# Nanobody loops on nucleoside diphosphate kinase: a mutation-by-mutation reading

H115 is the residue to find first on this target, nucleoside diphosphate kinase: it is the histidine that carries phosphate during catalysis. Around it lie arginines (R55, R85, R102), acids (D118, E126) and a greasy patch made of P56, F57, L61 and I109. A binder here has to satisfy charge and grease side by side.

The binder is a nanobody, a single antibody domain that reaches its target mostly through three loops, CDR1, CDR2 and CDR3. Every structure and every binding outcome below is a computer prediction, not a laboratory measurement. Each mutant is compared with the parent sequence, meaning the best design so far. Residues are numbered sequentially along each chain, not by an antibody scheme.

Target sequence: MERTFLAIKPDGVQRGLVGEIIRRFETKGFTLVGLKFLQVSKELAEQHYGVHRERPFFPSLVEFITSGPVVAMVWEGDGVIASARKIIGATNPLTAEPGTIRGDFGINIGRNLIHGSDAPETAQKEVSLWFTDAELVNWQPHLTPWLHE

Starting nanobody, the first parent sequence: QVQLQESGGGLVQAGGSLRLSCATSTHLSSIYEVAWFRQAPGKEREFVAVLLLQTGKTDYANSVKNRFTISRDNAKNTVYLQMNSLKPEDTAVYYCAAIDADDYDENNMDFDNWGQGTQVTVSS

Here is the predicted structure of the unmutated complex.
Amino acid sequence: MERTFLAIKPDGVQRGLVGEIIRRFETKGFTLVGLKFLQVSKELAEQHYGVHRERPFFPSLVEFITSGPVVAMVWEGDGVIASARKIIGATNPLTAEPGTIRGDFGINIGRNLIHGSDAPETAQKEVSLWFTDAELVNWQPHLTPWLHE
Amino acid sequence: QVQLQESGGGLVQAGGSLRLSCATSTHLSSIYEVAWFRQAPGKEREFVAVLLLQTGKTDYANSVKNRFTISRDNAKNTVYLQMNSLKPEDTAVYYCAAIDADDYDENNMDFDNWGQGTQVTVSS
Repeated sequence: MERTFLAIKPDGVQRGLVGEIIRRFETKGFTLVGLKFLQVSKELAEQHYGVHRERPFFPSLVEFITSGPVVAMVWEGDGVIASARKIIGATNPLTAEPGTIRGDFGINIGRNLIHGSDAPETAQKEVSLWFTDAELVNWQPHLTPWLHE
Repeated sequence: QVQLQESGGGLVQAGGSLRLSCATSTHLSSIYEVAWFRQAPGKEREFVAVLLLQTGKTDYANSVKNRFTISRDNAKNTVYLQMNSLKPEDTAVYYCAAIDADDYDENNMDFDNWGQGTQVTVSS
């Protein structure tokens, strides 16, 4: 079963959007399998953005993600990686479609509320980086017959 | 999708100066990032300079720091690379590349939009 990593960034937390963001993935029918509220360490931020270490904006990325607490999540379901990014919306919130998280709540590309994994390989890496196996929950919601043929 | 066209390359003596231009097909406010790269014959393409158009932040490769300056002219939809104190080692094809603001993603910051390149040759 496919899993994706999502993180509600410090701006999403400060704006009081945690509950609304979680609601959108839950009501879509995806299964929550990991959830943490944390202050991101500099070490974790540098590992998360590590492929960008040589880029000029790397220090700004690290500074922002560590500027306040985040909500880290792992969601499970068929096609969850691509579906989550559709729910999140386009990277530039001003051009993101209404009905998406960014389209409904964002107005600035540098304050775009939430991160989602972009591909299966990236998702596996981000899940393993942010969560231990003990922090992930294996469970089966009883709603599966009503979501899947 | 933004289209990019470089100009301003040519032959210059060592110690001289040259300004490259990167004209964009869209207004610079619709672009997240413009960078310059260069590639010498038989070598891998290397980063030279970058401008974040939403914030004005810049950065440079160590080999060109304090000699090259990246800048912009919004009215002309153009990003510039001013190259001073040129050395024979700066000889390369110079490319500009851009990330559209709508295509920017923290996971994938690959440049999808590249110019054709302009030759810079620095003679001793």

## Q54→Y/Y104→W/M109→L

What happens when CDR2 gains a tyrosine at 54, while in CDR3 Y104 becomes tryptophan and M109 becomes leucine?

Result: This mutant is less likely to bind, by the model, so the parent sequence stays. In the parent, Y104 packs on the target's T91 and I109 and its backbone hydrogen-bonds to T91. M109 packs on H52, R55 and L61, while Q54 only grazes I109. The mutant gets no trustworthy placement, so its new contacts can't be read. All three mutations are plausible on paper, and the old contacts don't say which one hurts.

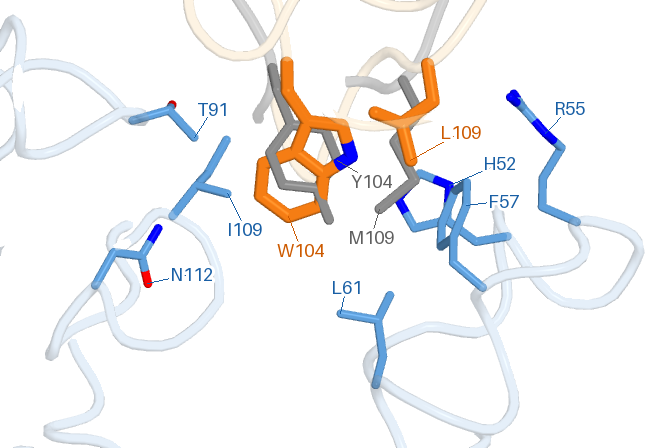
M109→L and Y104→W near target residues H52, R55, F57, L61, T91 and I109, with old side chains in gray, new ones in orange and the target in blue. Only one of the repeated predictions is pictured each time, with dashes for its possible hydrogen bonds; the text follows the consensus of the predictions, so the two can differ.

## Y32→F/A101→M/Y104→N

Y32 in CDR1 loses its hydroxyl, and in CDR3 A101 grows to methionine while Y104 shrinks to asparagine. Does the parent sequence gain or lose?

Result: It loses; the mutant is a poorer predicted binder. Y32 and Y104 both pack on I109 in the parent, and A101 lightly touches N92 and I109. No reliable pose comes back for the mutant. One likely factor is that N104, small and polar, can't cover I109 as an aromatic ring does.

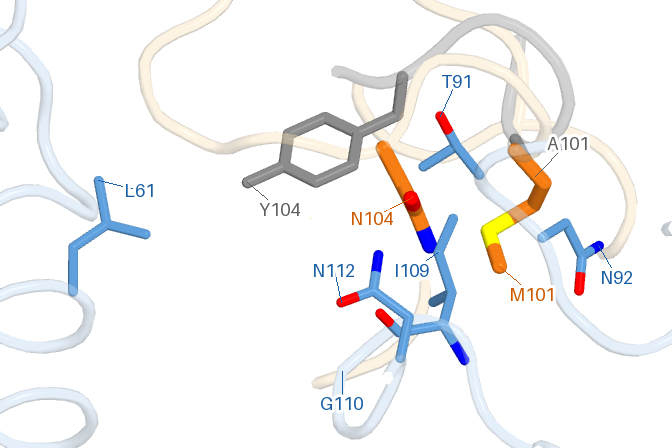
Y104→N and A101→M, laid onto the parent's pose, near target residues L61, T91, N92 and I109.

## D59→H/N108→S/M109→E

How does the parent sequence take a histidine at 59 in CDR2, with serine at 108 and glutamate at 109 in CDR3?

Result: By the model, this mutant is less likely to bind, and the parent is kept. D59 packs on P56, N108 has no lasting contact, and M109 packs on H52, R55 and L61. The mutant's position on the target is too uncertain to interpret. A charged E109 is probably a poor stand-in for greasy methionine beside L61, even with R55 close by.

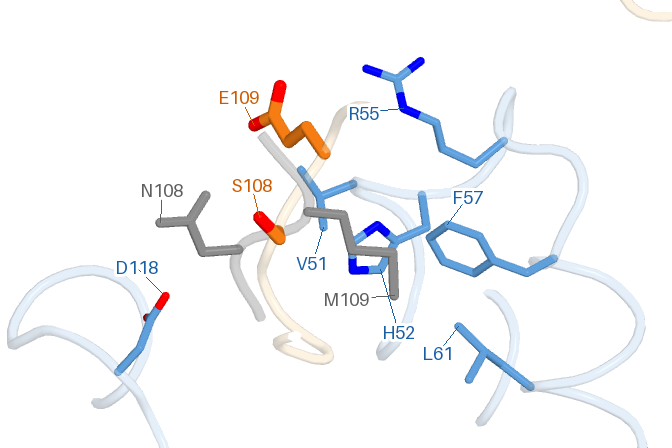
M109→E and N108→S near target residues H52, R55, F57, L61 and D118.

## A97→D/A101→L/E106→N

Three CDR3 mutations come together: an acid at 97, leucine at 101, and an amide in place of the acid at 106. Where does this leave the design?

Result: Far ahead. The mutant is much more likely to bind, by the model, and all three mutations carry forward in a new parent sequence. The whole pose shifts. D97 forms a salt bridge with R55, replacing the one E33 made, and E33 now packs on P56 and F57. L101 packs on T91 and hydrogen-bonds to it through its backbone. At 106, the salt bridge to K9 is gone, but N106 hydrogen-bonds to R85, packs on D118 and keeps the backbone bond to H52. Losing a negative charge near D118 may help, though the three mutations can't be separated.

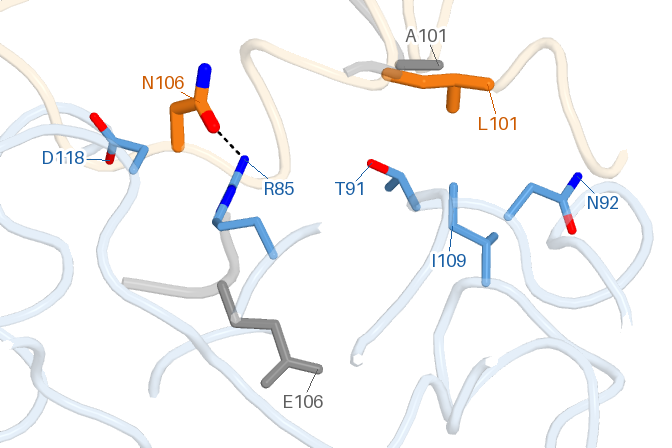
E106→N and A101→L near target residues R85, T91, N92, I109 and D118, with the old binder laid onto the new pose.

## L101→Y/D103→M/N106→K

Can CDR3 of the new parent accept tyrosine at 101, methionine at 103 and lysine at 106?

Result: No, this is a far poorer predicted binder. Y101 leaves T91 for N92 and I109, giving up its backbone hydrogen bond. K106 keeps H52 and D118 but loses the hydrogen bond to R85, plausibly because two positive charges repel. M103 merely brushes H52 and R55. D105 gains a salt bridge with R85, which doesn't rescue the mutant.

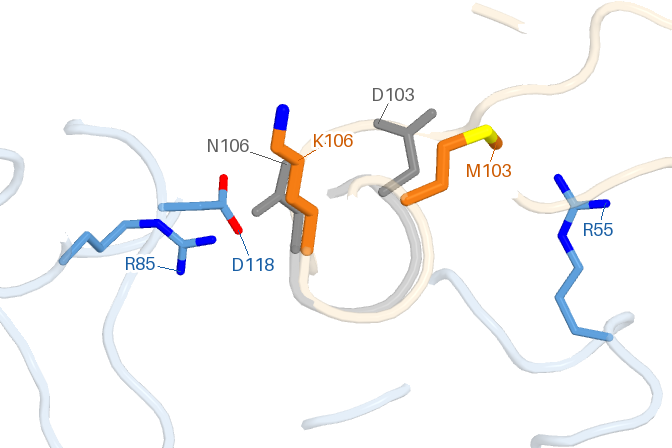
N106→K and D103→M near target residues R55, R85 and D118.

## E33→A/D97→A/N106→D

What if CDR1 loses its glutamate at 33, and CDR3 swaps D97 for alanine and N106 for aspartate?

Result: The mutant is much less likely to bind, by the model. In the parent, E33 packs on P56 and F57, D97 pairs with R55, and N106 links H52, R85 and D118. None of this can be traced in the mutant, whose pose is unclear. A97 has no charge to offer R55, a probable part of the loss.

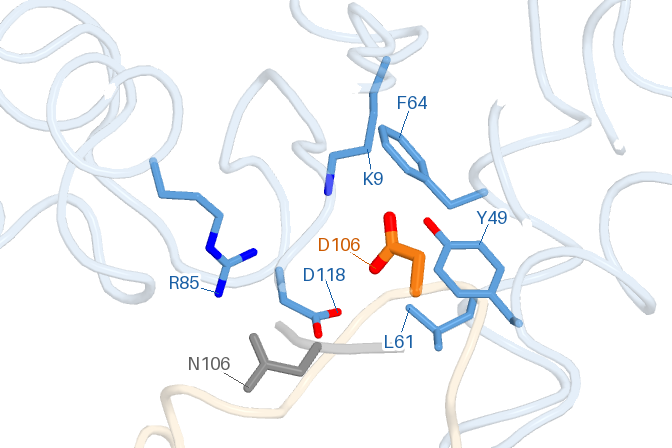
N106→D, laid onto the parent's pose, near target residues K9, L61, R85 and D118.

## E33→A/D97→E/D105→T

This time E33 becomes alanine again, D97 is lengthened to glutamate, and D105 becomes threonine. Is the parent sequence improved?

Result: It isn't; predicted binding is far worse. D105 matters on several fronts in the parent: a salt bridge with R102, a hydrogen bond and packing at T91, and a backbone hydrogen bond to R85. Threonine has no charge for R102, which may weigh heavily. E97 keeps the charge of D97, yet the mutant as a whole finds no convincing pose.

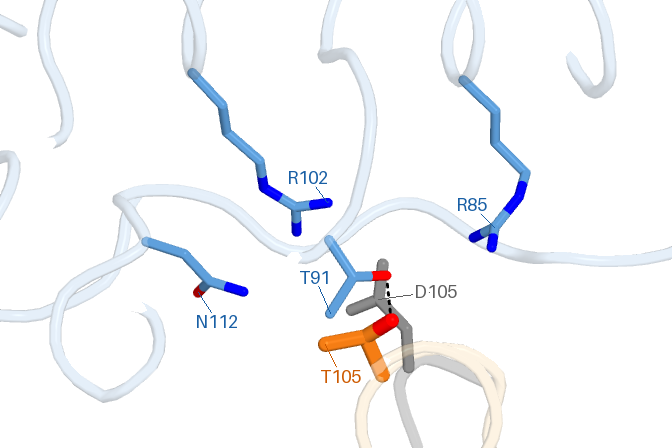
D105→T near target residues R85, T91, R102 and N112.

## Q54→Y/Y104→W/F111→Q

Tyrosine at 54 and tryptophan at 104 return, now in the shifted parent and joined by glutamine for F111 in CDR3. Which way does the prediction move?

Result: Upward. The mutant is a better predicted binder, and its three mutations join the parent sequence. W104 keeps F57, L61 and I109 and adds T91. Y54 still packs on I109 but gives up Q54's hydrogen bond to N92. Q111 hydrogen-bonds to R55, where F111 had no lasting contact. Wider aromatic cover at 104 and a polar partner for R55 are likely contributors, but they arrive together.

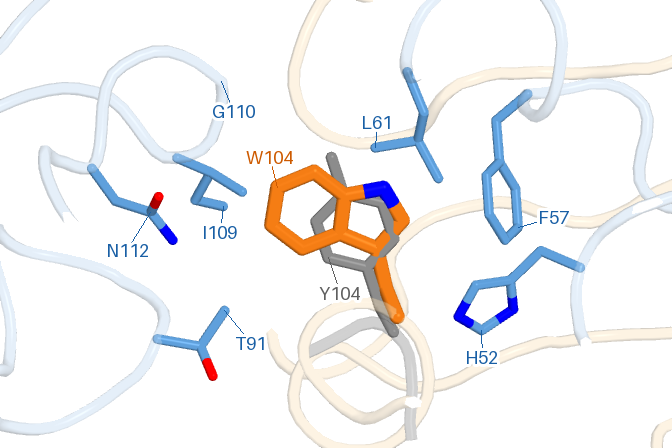
Y104→W near target residues H52, F57, L61, T91 and I109.

## Y54→T/W104→H/N106→S

How much do smaller side chains at 54, 104 and 106 change the outcome?

Result: A great deal; by the model, this mutant is far less likely to bind. Y54 covers I109, W104 spans F57, L61, T91 and I109, and N106 reaches R85 and D118. With these replaced, no dependable pose emerges. Histidine is smaller and more polar than tryptophan, so it probably covers the greasy patch less well.

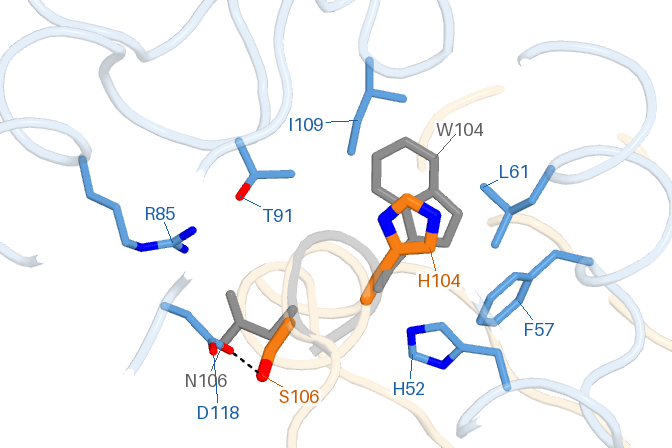
W104→H and N106→S near target residues F57, L61, R85, T91, I109 and D118.

## L101→Y/D102→N/N107→F

Does CDR3 tolerate tyrosine at 101, asparagine at 102 and phenylalanine at 107?

Result: Not in this combination, which is a much poorer predicted binder. N107 is a polar hub in the parent: its side chain hydrogen-bonds to H48, H52 and E126, and its backbone to D118. Phenylalanine's side chain can't form such bonds, a likely cost. L101's packing on T91 and I109 and D102's hydrogen bond to T91 can't be followed either, since the pose is unresolved.

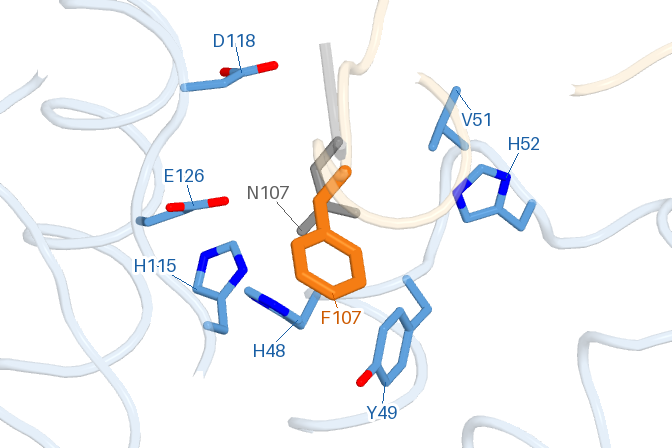
N107→F near target residues H48, H52, H115, D118 and E126.

## I99→P/L101→I/W104→L

All three CDR3 mutations keep a nonpolar side chain. Is that enough to hold the parent's standing?

Result: No; the mutant is far less likely to bind, by the model. P99 still packs on R55 and F57, and I101 on T91 and I109. L104, however, keeps only F57 and I109, losing L61 and T91. Nearby, N107 loses a hydrogen bond to H48, and N108 lets go of D118. Leucine's smaller, non-aromatic surface may explain part of the drop.

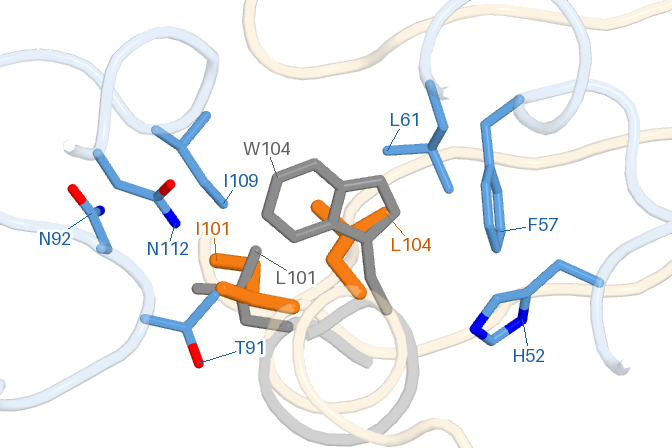
W104→L and L101→I near target residues F57, L61, T91, N92 and I109.

## V50→T/Y54→F/N108→E

CDR2 takes threonine at 50 and phenylalanine at 54, and CDR3 takes glutamate at 108. What does the model make of it?

Result: It predicts a far poorer binder. T50 still packs on P56, and F54 on I109. The visible change is at 108, where N108 hydrogen-bonds to D118 and packs on it, while E108 sets a second negative charge nearby. Repulsion there is a reasonable inference, though the CDR2 mutations may also contribute.

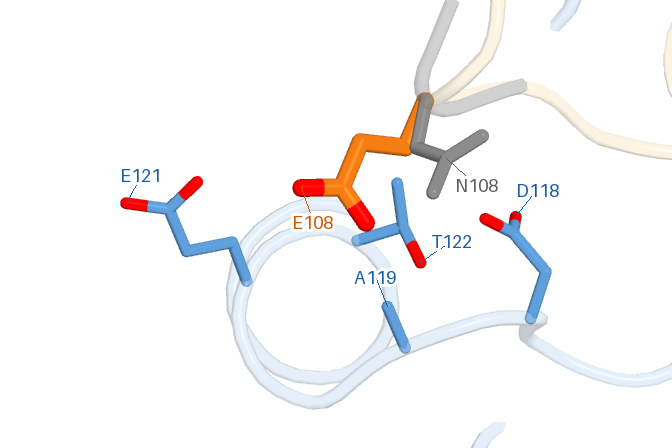
N108→E near target residues D118, A119, E121 and T122.

## Y54→M/N106→H/N108→D

What follows when methionine replaces Y54, histidine replaces N106 and aspartate replaces N108?

Result: Predicted binding falls sharply, and the parent sequence remains. It relies on Y54 against I109, N106 between R85 and D118, and N108 at D118. The mutant can't be placed with any certainty. D108, like the glutamate tried there, would probably bring unwelcome negative charge to D118.

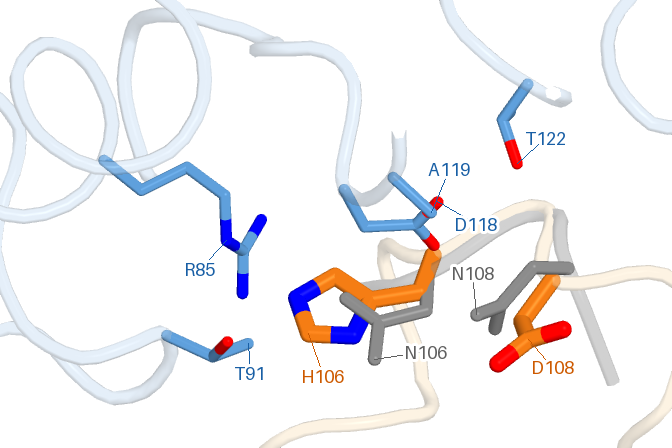
N106→H and N108→D near target residues R85, T91, D118, A119 and T122.

## Y32→F/A98→K/I99→V

Y32 loses its hydroxyl, A98 becomes lysine, and I99 is trimmed to valine. Are these gentle enough?

Result: Apparently not, since the mutant is much less likely to bind, by the model. F32 keeps F57 but drops I109, V99 still packs on R55 and F57, and K98 touches R55 as lightly as A98 did. E33 loses P56, while L101 and D102 lose T91. D105 gains K9 and N112. These mixed changes don't fully explain so large a fall.

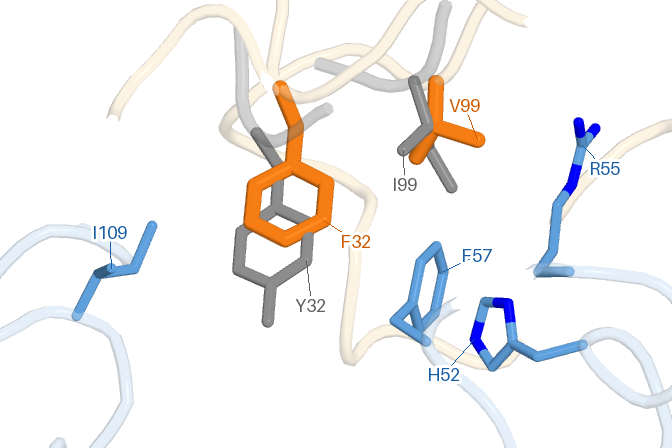
I99→V and Y32→F near target residues H52, R55, F57 and I109.

## W104→Y/N106→D/N107→D

Tyrosine returns at 104, and aspartate replaces the asparagines at 106 and 107. Does the design hold?

Result: It doesn't; this is a far poorer predicted binder. W104's broad packing and the polar networks of N106 and N107 give way to a pose too vague to read. Two added negative charges near D118 and E126 are a plausible cause.

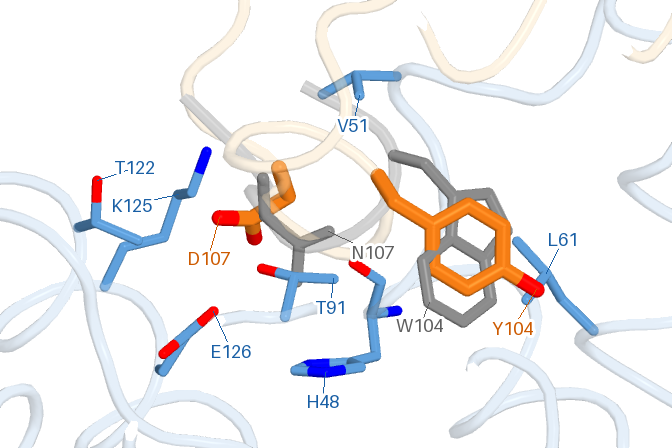
N107→D and W104→Y near target residues H48, L61, T91 and E126.

## E33→A/W104→Y/N106→D

Would the outcome differ with N107 intact and E33 changed to alanine instead?

Result: The mutant is still far less likely to bind, by the model. E33's packing on P56 and F57 is at stake, along with the contacts of W104 and N106. Again no firm pose appears. D106 may repel D118, but the contributions can't be divided.

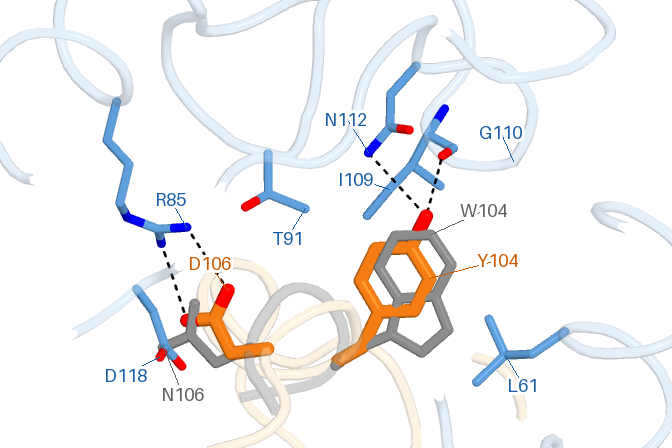
W104→Y and N106→D near target residues L61, R85, T91, I109 and D118.

## V50→L/D103→L/N106→H

Now leucine enters at 50 in CDR2 and at 103 in CDR3, with histidine at 106. How does this compare with the parent sequence?

Result: Much worse, as a predicted binder. V50 packs on P56, and D103 scarcely meets H52, so N106, with its ties to H52, R85 and D118, has the most to lose. Histidine may not replace the amide's paired polar contacts, but the unsettled pose leaves this open.

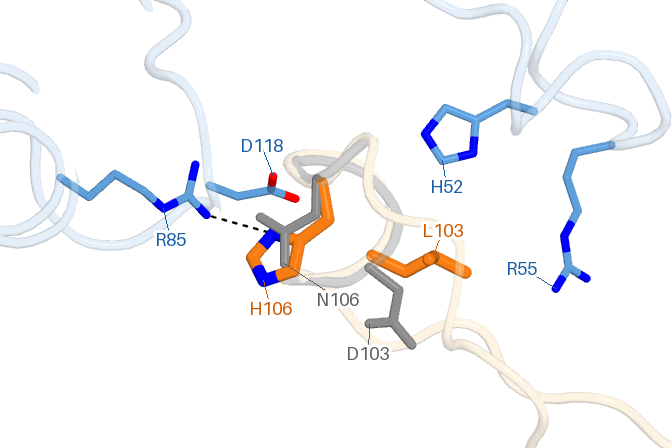
N106→H and D103→L near target residues H52, R55, R85 and D118.

## E33→A/W104→Y/N107→D

With N106 kept, what do alanine at 33, tyrosine at 104 and aspartate at 107 do together?

Result: They make binding far less likely, by the model, and the parent sequence stands. N107's bonds to H48, H52, E126 and D118 are all in question, and the mutant has no clear pose. An acid at 107 would face E126 and D118, a probable source of repulsion.

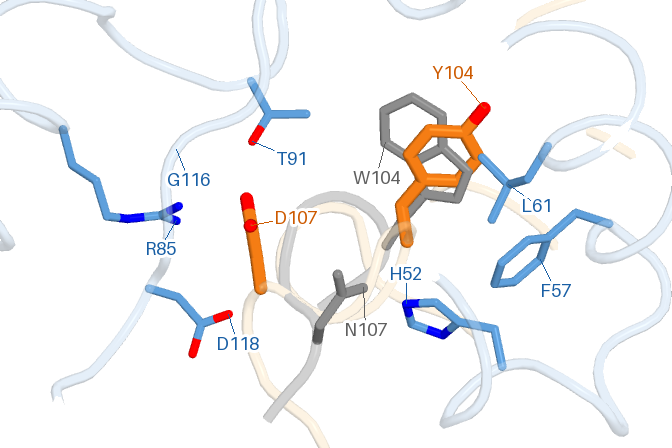
N107→D and W104→Y, laid onto the parent's pose, near target residues H52, F57, L61, T91 and D118.

## The best design

The best predicted binder is the parent sequence formed by Q54→Y/Y104→W/F111→Q on top of A97→D/A101→L/E106→N. The model rates it far above the starting nanobody.

Final sequence: QVQLQESGGGLVQAGGSLRLSCATSTHLSSIYEVAWFRQAPGKEREFVAVLLLYTGKTDYANSVKNRFTISRDNAKNTVYLQMNSLKPEDTAVYYCDAIDLDDWDNNNMDQDNWGQGTQVTVSS

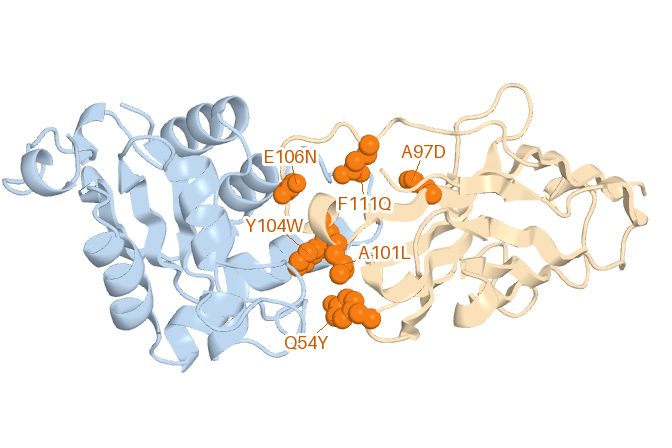
The whole final complex, with the target in pale blue, the binder in pale orange and the side chains that differ from the start as orange spheres.

## What this target wants from a binder

The predictions favor a CDR3 that does most of the work. At 104, they favor a broad aromatic: tryptophan covers F57, L61, T91 and I109, and every mutant replacing it fares far worse, always with other mutations present. Tryptophan also did poorly in the starting design, so its value seems to depend on the surrounding pose. Nonpolar I99 and L101 support it; even close relatives there came with losses, for reasons the contacts leave unclear.

Next to this patch, the predictions favor neutral amides at 106, 107 and 108, which meet R85, H48, H52, E126 and D118. Avoid extra acids here, since D118 and E126 are already negative, and be wary of lysine at 106, near R85. Acids belong opposite the arginines instead: D97 at R55 and D105 at R102, with Q111 also serving R55. Glutamate at 97 appeared only in a poor combination, so charge alone may not be enough.

CDR1 and CDR2 frame the site, with Y32 and E33 on F57, V50 on P56 and Y54 on I109. Their replacements all came in losing combinations, so keeping them is the cautious choice, not a proven need. Since mutations were always made in threes, single changes at 104, 106 and 107 would be the most instructive to test next.